Designing a minibinder against a Kitasatospora AMP-binding protein

The target is an AMP-binding protein from an unclassified Kitasatospora, possibly a single domain of it.

Target sequence: MRQRLPWPAADFDRRARRTPDAVALHDGEFMLTYRELATARDRLAVEIGRSRVPRGTLVGLRLGHGWLSVVGILGVRKHGCGYLPLDPRHPAARQHRLLRRAGVRHLLTESPDGLALEHLPTLSGRPVRAPVR

Starting binder sequence: DDDDDDKNFGVTFNYFDEKDKEYKEMTIKLSKNITDKEVEESMKKIKKVSKKEQLRIIKILRYLLSLFKRSMSPAQKKLFALLKKLRDKILA

Co-folded model of the target and the binder:
């Protein structure tokens, strides 16, 4: 499963400026306008900044809903980070391996209390033998 | 610092009203200036739809509210807690 925006990220600001009350996100049962999505993006970027995520790094996105992925991508980019999409339906060992190999230290994920930004333990530089695949 | 965005934040749900046999809209205000009365009105609206729809709406609302986590107003915190209580009751 690929997590991606329905438009180029640079185009979102233009759309939000030109048609703030038009529907930007529709998941069949609810909708967000461009104004509302921009607010959600800005609030997420604030929380990423308050968690002291370094600009220019990758943030893992482990989000099971397409609309949350859009909010996540926009917020992470607004803060000045890239993102690594993860499919929560894949095995945890695969997700952990991708995060480790990419050096990702922060993970945006779902929790019972809403969206959570987790700090991942730094993997040591200890030798890792490459297993026969 | 866009206080206007904080004052006008909400979300609109489409749902099928089984009583009237038609699609309707429900708008829930989530902004920092939400009042206790608006919280109670929102909870009443949510409780009128099926339990399946309530669980979906609660999840979306709690994710959106969680974006204010460190800066939630008292009324936002009340709504956040009431939504959790309703979800837990449905799942029990």
């Amino acid at each position: 499963m690929r997590q991606r925006l329905p438009w180029p990220a640079a185009d979102f600001d233009r759309r939000a400026r030109r048609t703030p009350d038009a529907v930007a996100l529709h998941d069949g049962e609810f909708m967000l306008t461009y104004r509302e999505l921009a607010t959600a993006r800005d609030r997420l970027a604030v929380e990423i900044g308050r968690s002291r995520v370094p600009r220019g790094t990758l943030v893992g996105l482990r989000l099971g809903h397409g609309w949350l992925s859009v909010v996540g991508i926009l917020g992470v980019r607004k803060h000045g980070c890239g993102y690594l999409p993860l499919d929560p339906r894949h095995p945890a060992a695969r997700q952990h391996r991708l995060l480790r190999r990419a050096g990702v230290r922060h993970l945006l994920t779902e929790s019972p209390d809403g969206l959570a930004l987790e700090h991942l333990p730094t993997l040591s530089g200890r030798p890792v033998r490459a297993p026969v695949r | 610092d866009d206080d206007d965005d904080d004052k006008n934040f909400g979300v609109t749900f489409n749902y099928f009203d089984e009583k009237d046999k038609e699609y309707k809209e429900m708008t829930i205000k989530l902004s920092k200036n939400i009042t206790d009365k608006e919280v109670e009105e929102s909870m009443k609206k949510i409780k009128k739809v099926s339990k399946k729809e309530q669980l979906r709406i609660i999840k979306i609302l709690r994710y959106l509210l969680s974006l204010f986590k460190r800066s939630m107003s008292p009324a936002q915190k009340k709504l956040f807690a009431l939504l959790k209580k309703l979800r837990d009751k449905i799942l029990a």

Every structure and every effect on binding described here is predicted by computation, not measured.

The first variant, Y63T, is predicted to strengthen binding. Tyr63, in the binder's third helix, lies against target Trp67, Leu68, Glu110 and Gly114 and hydrogen-bonds to Glu110. Threonine keeps only the contacts with Trp67 and Leu68, while binder Thr12 gains one with target Met31. A compact side chain may let the helix settle more comfortably on this hydrophobic patch. The variant becomes the current lead.

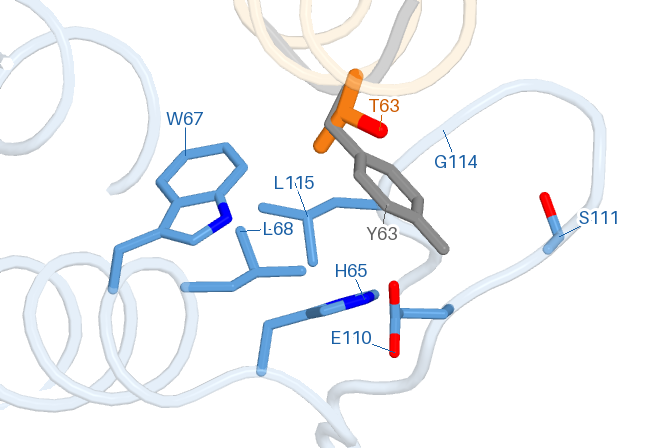
Y63T beside target Trp67, Leu68 and Glu110, with the old side chain in gray, the new one in orange and target residues in blue. Throughout, dashed lines are the polar contacts of just the one model drawn; some don't hold up in repeat predictions, and the text doesn't count them.

E53K/K59R/L64R is predicted to bind far more weakly. In the lead, binder Glu53 sits near the like-charged target Glu29, Lys59 rests on target His65, and Leu64 on target Trp67. The variant cannot be placed reliably on the target. A charge in place of hydrophobic Leu64 is a plausible cause, though untested alone, and the mutations are dropped.

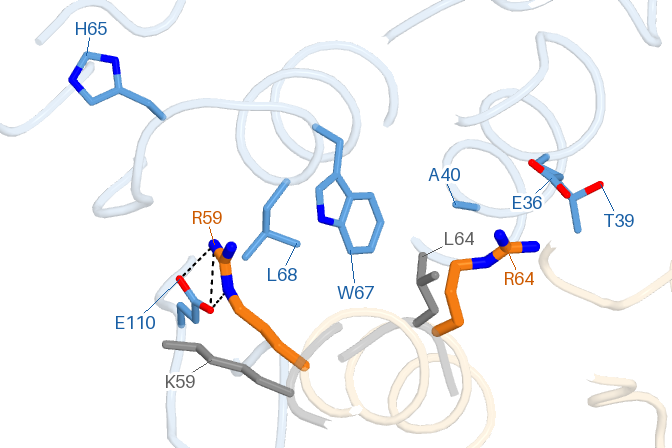
L64R and K59R near target His65, Trp67 and Leu68.

D2E leaves predicted binding essentially unchanged. Neither acidic side chain, near the binder's N-terminus, makes lasting contact with the target, and Asp2 stays.

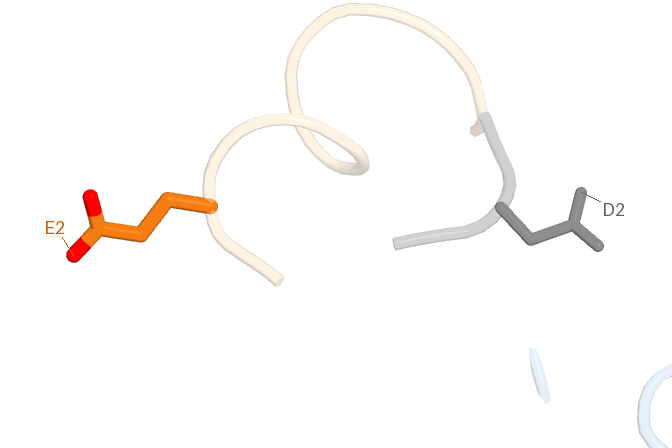
D2E, with the old binder laid onto the new pose and no target residue close enough to draw.

The predicted effect of F9L/G10A/R87W is also neutral. Binder Phe9 covers target Glu36, Thr39 and Ala40, whereas leucine only grazes Glu36 and Thr39. Position 10 remains peripheral, and Trp87 loses the arginine's hydrogen bond to the backbone of target Pro112. These contacts appear dispensable at this stage, but the lead is retained.

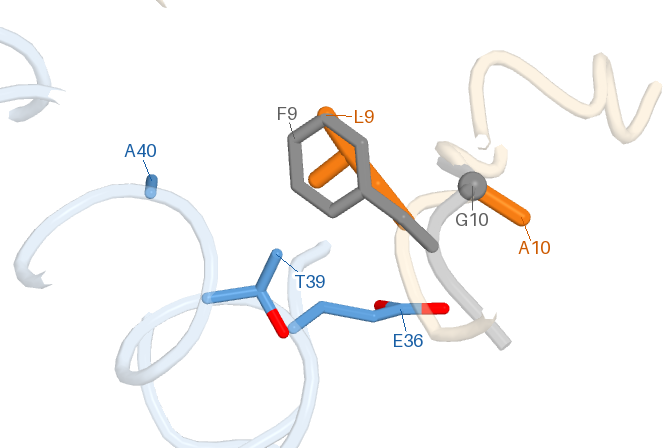
F9L and G10A near target Glu36, Thr39 and Ala40.

N8W/L67K/K69F is predicted to weaken binding sharply, and it yields no dependable model of the complex. Binder Asn8 is marginal in the lead, but Leu67 nestles against target Ala40 and Leu44, and Lys69 touches target Glu47 and hydrogen-bonds to the backbone of Leu115. Putting a charge on a nonpolar surface and removing a side-chain hydrogen-bond donor could both be costly. The variant is discarded.

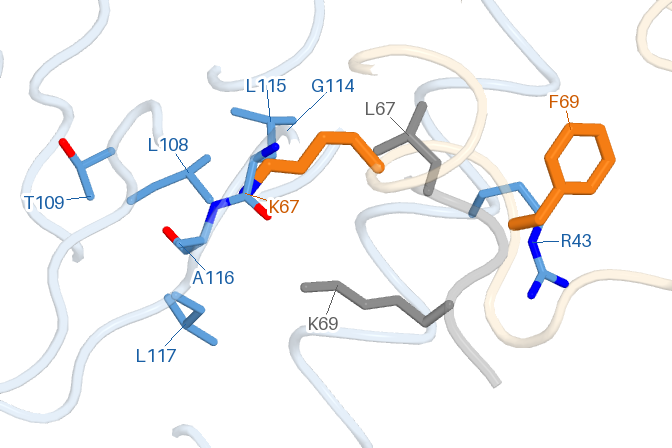
L67K and K69F laid onto the earlier pose, near target Arg43, Gly114 and Leu115.

For L64A/L67Y, the predicted effect is strongly negative, again with no trustworthy pose. Alanine offers less surface to target Trp67, while tyrosine may be too bulky for the space beside target Ala40 and Leu44. Either change could be responsible, and both leucines stay.

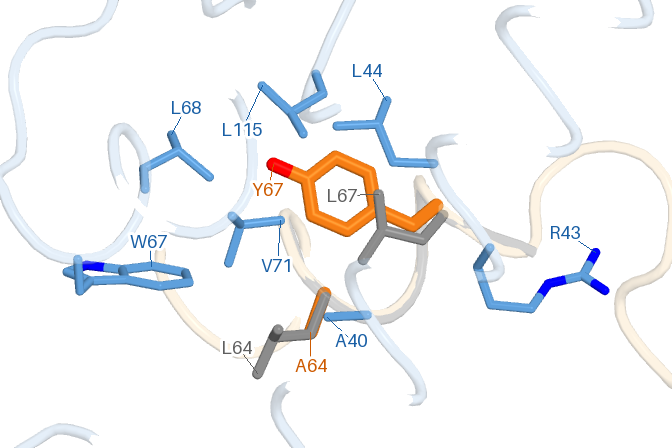
L67Y and L64A laid onto the earlier pose, near target Ala40, Leu44 and Trp67.

G10M/F68Y/S71D is predicted to bind more tightly. Binder Met10 only brushes the target, and Tyr68 lies against target Arg43 as phenylalanine did. In the loop after the third helix, Ser71's hydrogen bond to Arg43 gives way to a salt bridge between Asp71 and target Arg50. Binder Asp5 also trades its proximity to the acidic target Asp42 for a salt bridge with Arg35. Better charge pairing may explain the gain, and all three mutations enter the lead.

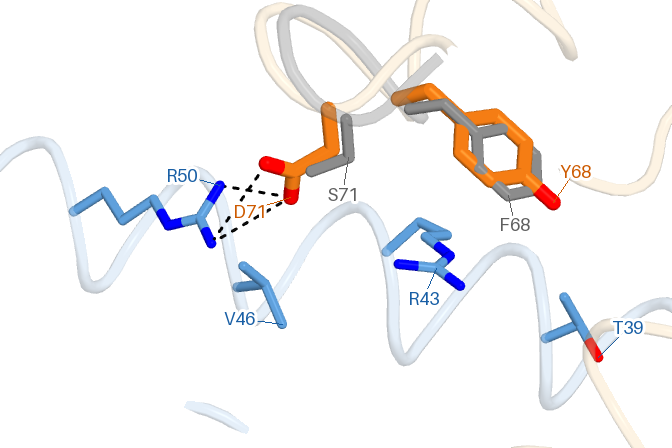
S71D and F68Y near target Arg43 and Arg50.

The predicted effect of E25P/R62M is positive. Binder position 25, in the second strand, gives up a faint contact with target Met31. Met62 rests against target Asp113, with which Arg62 formed a salt bridge, and Lys84 and Arg87 of the binder's fourth helix now pair with that aspartate. Removing the arginine may make room for these partners, although a contribution from the proline cannot be excluded. Both mutations are kept.

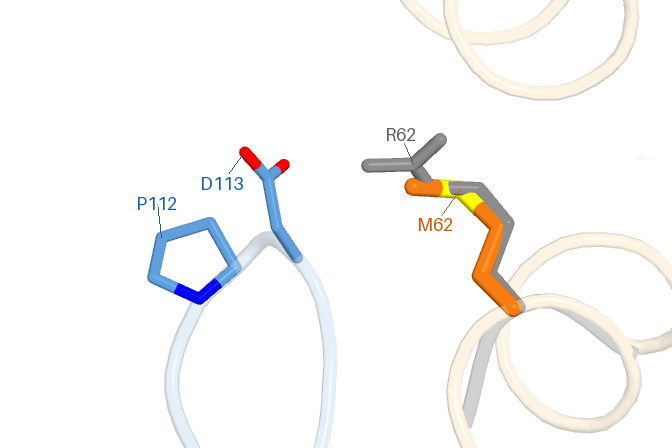
R62M beside target Pro112 and Asp113.

V11L/R56Q/K69E is predicted to weaken binding. Binder Leu11 touches target Phe30 and Leu32 just as valine does, but Gln56 loses the arginine's salt bridge to target Glu29. Glu69 gives up the hydrogen bond to the backbone of target Leu115 and brings negative charge close to Glu47. Removing positive charges beside acidic target residues is the likely problem, and the current lead stands.

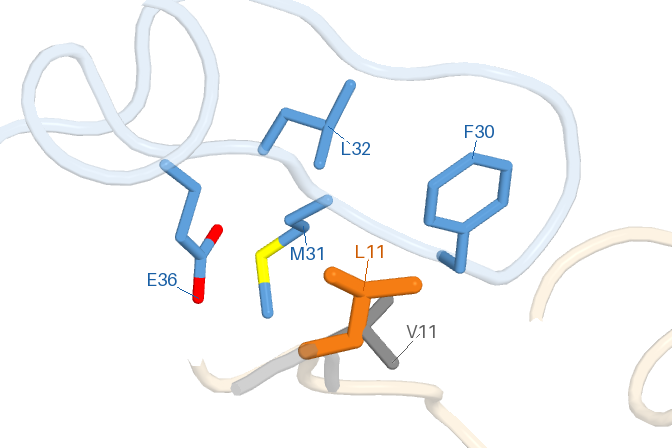
V11L near target Phe30, Met31 and Leu32.

With R70S, the binder is predicted to bind more tightly. Arg70 forms a salt bridge with target Glu47 but also presses against the positively charged Arg50. Ser70 hydrogen-bonds to both, and binder Leu67 gains a backbone hydrogen bond to target Arg43. A small, neutral polar group seems to suit these adjacent opposite charges, even though binder Asp71 now sits near Glu47. This variant takes over as the lead.

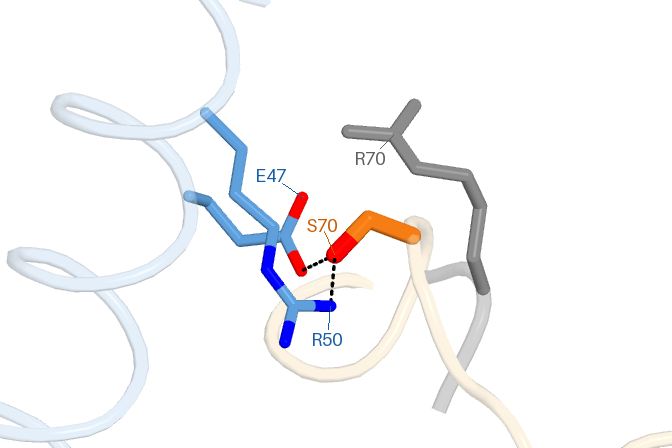
R70S beside target Glu47 and Arg50.

D6N/E53M/K69R is predicted to strengthen binding further. Met53 replaces a like-charge encounter with target Glu29 by an uncharged packing contact. Whereas binder Lys69 makes a backbone hydrogen bond to target Glu47, Arg69 hydrogen-bonds to the backbone of target Asp113 and Leu115, a task well suited to its guanidinium group. Asn6 has no stable contact, but nearby binder Asp4 and Lys7 gain salt bridges to target Arg43 and Asp42, respectively. Any of these changes may contribute, and the three mutations are carried forward together.

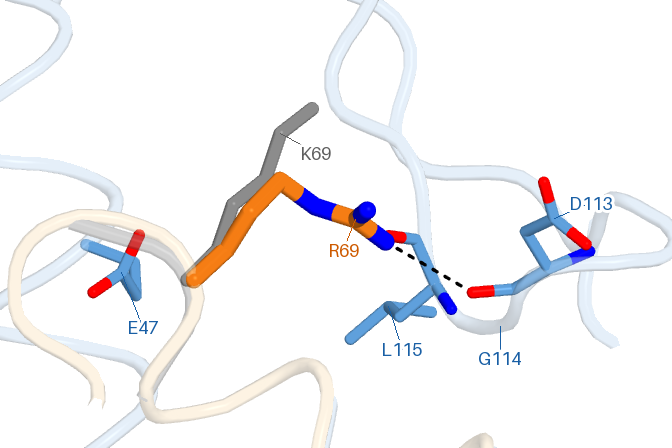
K69R near target Glu47, Asp113 and Leu115.

L67Y/F80L/R87K has a large negative predicted effect and leaves the binding mode uncertain. In the lead, binder Leu67 fits against target Ala40, Arg43 and Leu44, while Phe80 and Arg87 engage target Asp113. Every variant replacing Leu67 has fared badly, suggesting a need for a medium-sized aliphatic residue, although none changes it alone. The lead is unchanged.

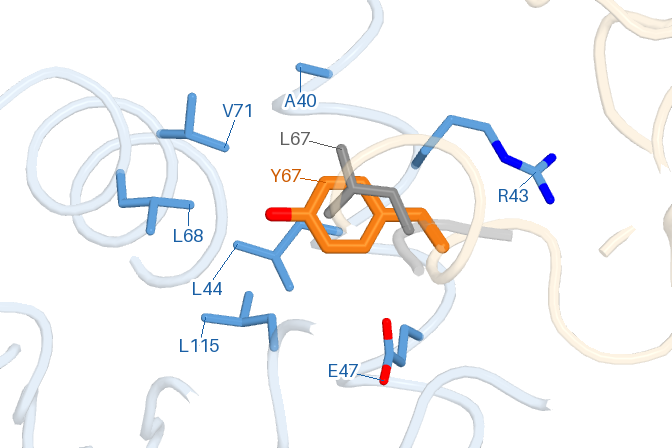
L67Y near target Ala40, Arg43 and Leu44.

K7I makes no appreciable difference to predicted binding. Isoleucine loses binder Lys7's salt bridge with target Asp42 and only skims Thr39. That ion pair apparently adds little, but the lysine is retained.

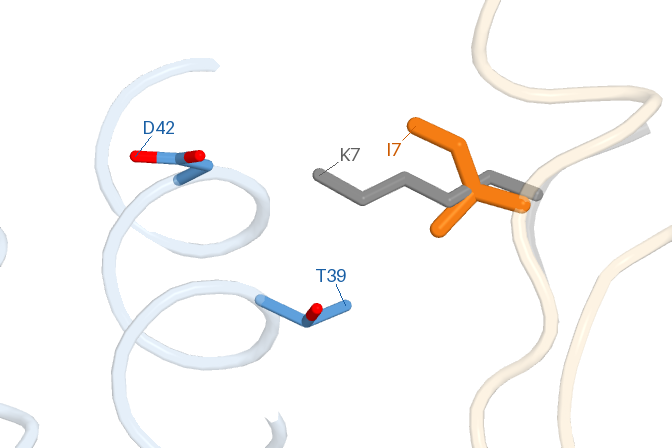
K7I beside target Thr39 and Asp42.

N14S/M53Y/S70G is predicted to bind more weakly. Binder Ser14 preserves the backbone pairing with target Glu29, but Tyr53 hardly reaches that residue. Gly70 keeps the backbone hydrogen bond to target Glu47 while losing the serine's side-chain bonds to Glu47 and Arg50, and binder Asp71 no longer pairs with Arg50. A loosened polar network probably contributes to the loss, and the mutations are set aside.

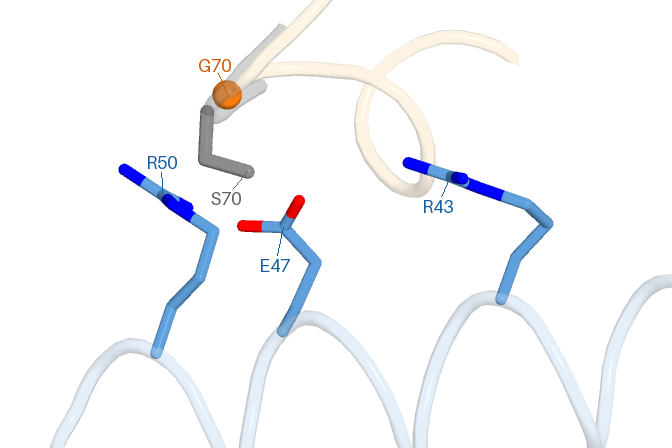
S70G near target Arg43, Glu47 and Arg50.

R69F/D71N/R87I is predicted to weaken binding greatly, with no convincing pose. It removes binder Arg69's hydrogen bonds to the target backbone, the charge that pairs Asp71 with target Arg43 and Arg50, and Arg87's links to target Pro112 and Asp113. The combined loss may be the cause, since an earlier variant tolerated replacing Arg87. None of these mutations is adopted.

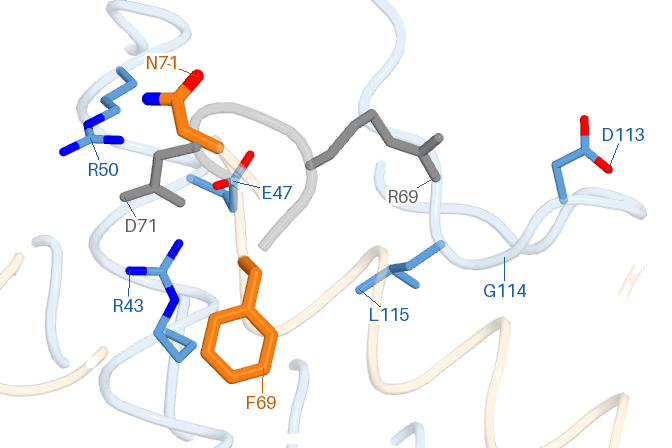
R69F and D71N laid onto the earlier pose, near target Arg43, Arg50, Asp113 and Leu115.

F80W has a neutral predicted effect. Either aromatic ring lies against target Asp113 from the binder's fourth helix, so the extra bulk seems to add nothing, and Phe80 stays.

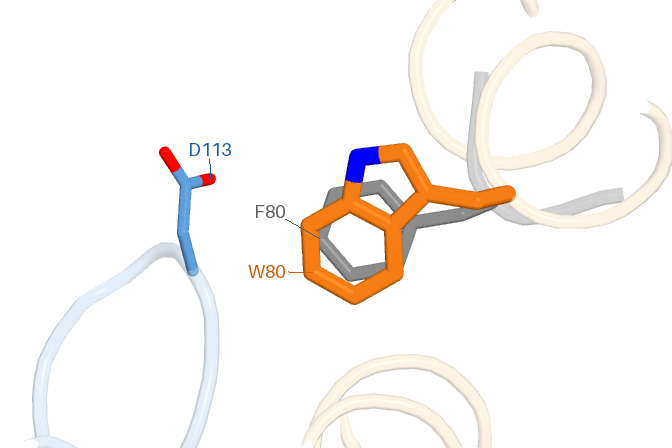
F80W beside target Asp113.

The best design is therefore the lead that emerged from D6N/E53M/K69R, carrying D6N/G10M/E25P/E53M/R62M/Y63T/F68Y/K69R/R70S/S71D in all. It is predicted to bind far more tightly than the starting binder, and its interface is modelled with confidence.

Final binder sequence: DDDDDNKNFMVTFNYFDEKDKEYKPMTIKLSKNITDKEVEESMKKIKKVSKKMQLRIIKILMTLLSLYRSDMSPAQKKLFALLKKLRDKILA

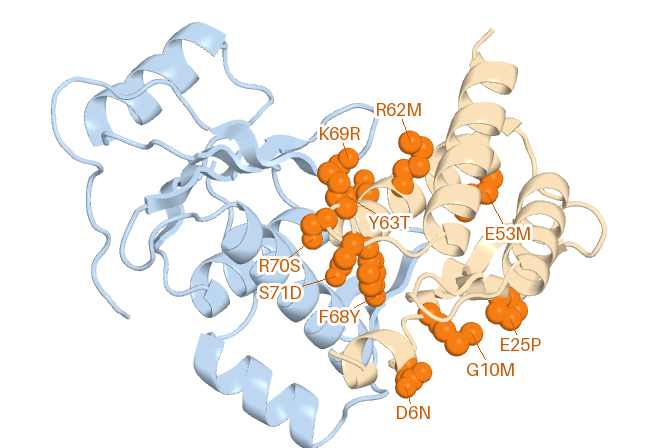
The final complex, with the target in pale blue, the binder in pale orange and side chains that differ from the start as orange spheres.

Against this target, the predictions favor a close-fitting, largely hydrophobic helical face. Binder Ile60 and Leu64 cover target Phe30 and Trp67, compact Thr63 meets target Trp67 and Leu68, and Leu67 sits against target Ala40 and Leu44. Alongside it, the binder's first strand pairs with the backbone of target Glu29 and Met31 through Asn14 and Thr12, and rests Val11 and Phe13 on Phe30.

Around this core, the predictions favor polar groups matched to their surroundings: arginine at binder position 69 for the backbone of target Asp113 and Leu115, serine at 70 for Glu47 and Arg50, and aspartate at 71 for Arg43 and Arg50. Target Glu29 is well served by binder Arg56 and a neutral Met53, and target Asp113 by Met62 with basic residues at 84 and 87. The predictions disfavor tyrosine at binder position 63 and arginine at 70. Variants that replace Leu64 or Leu67, or put phenylalanine or glutamate at 69, also fare worse, though that evidence comes only from combined mutations.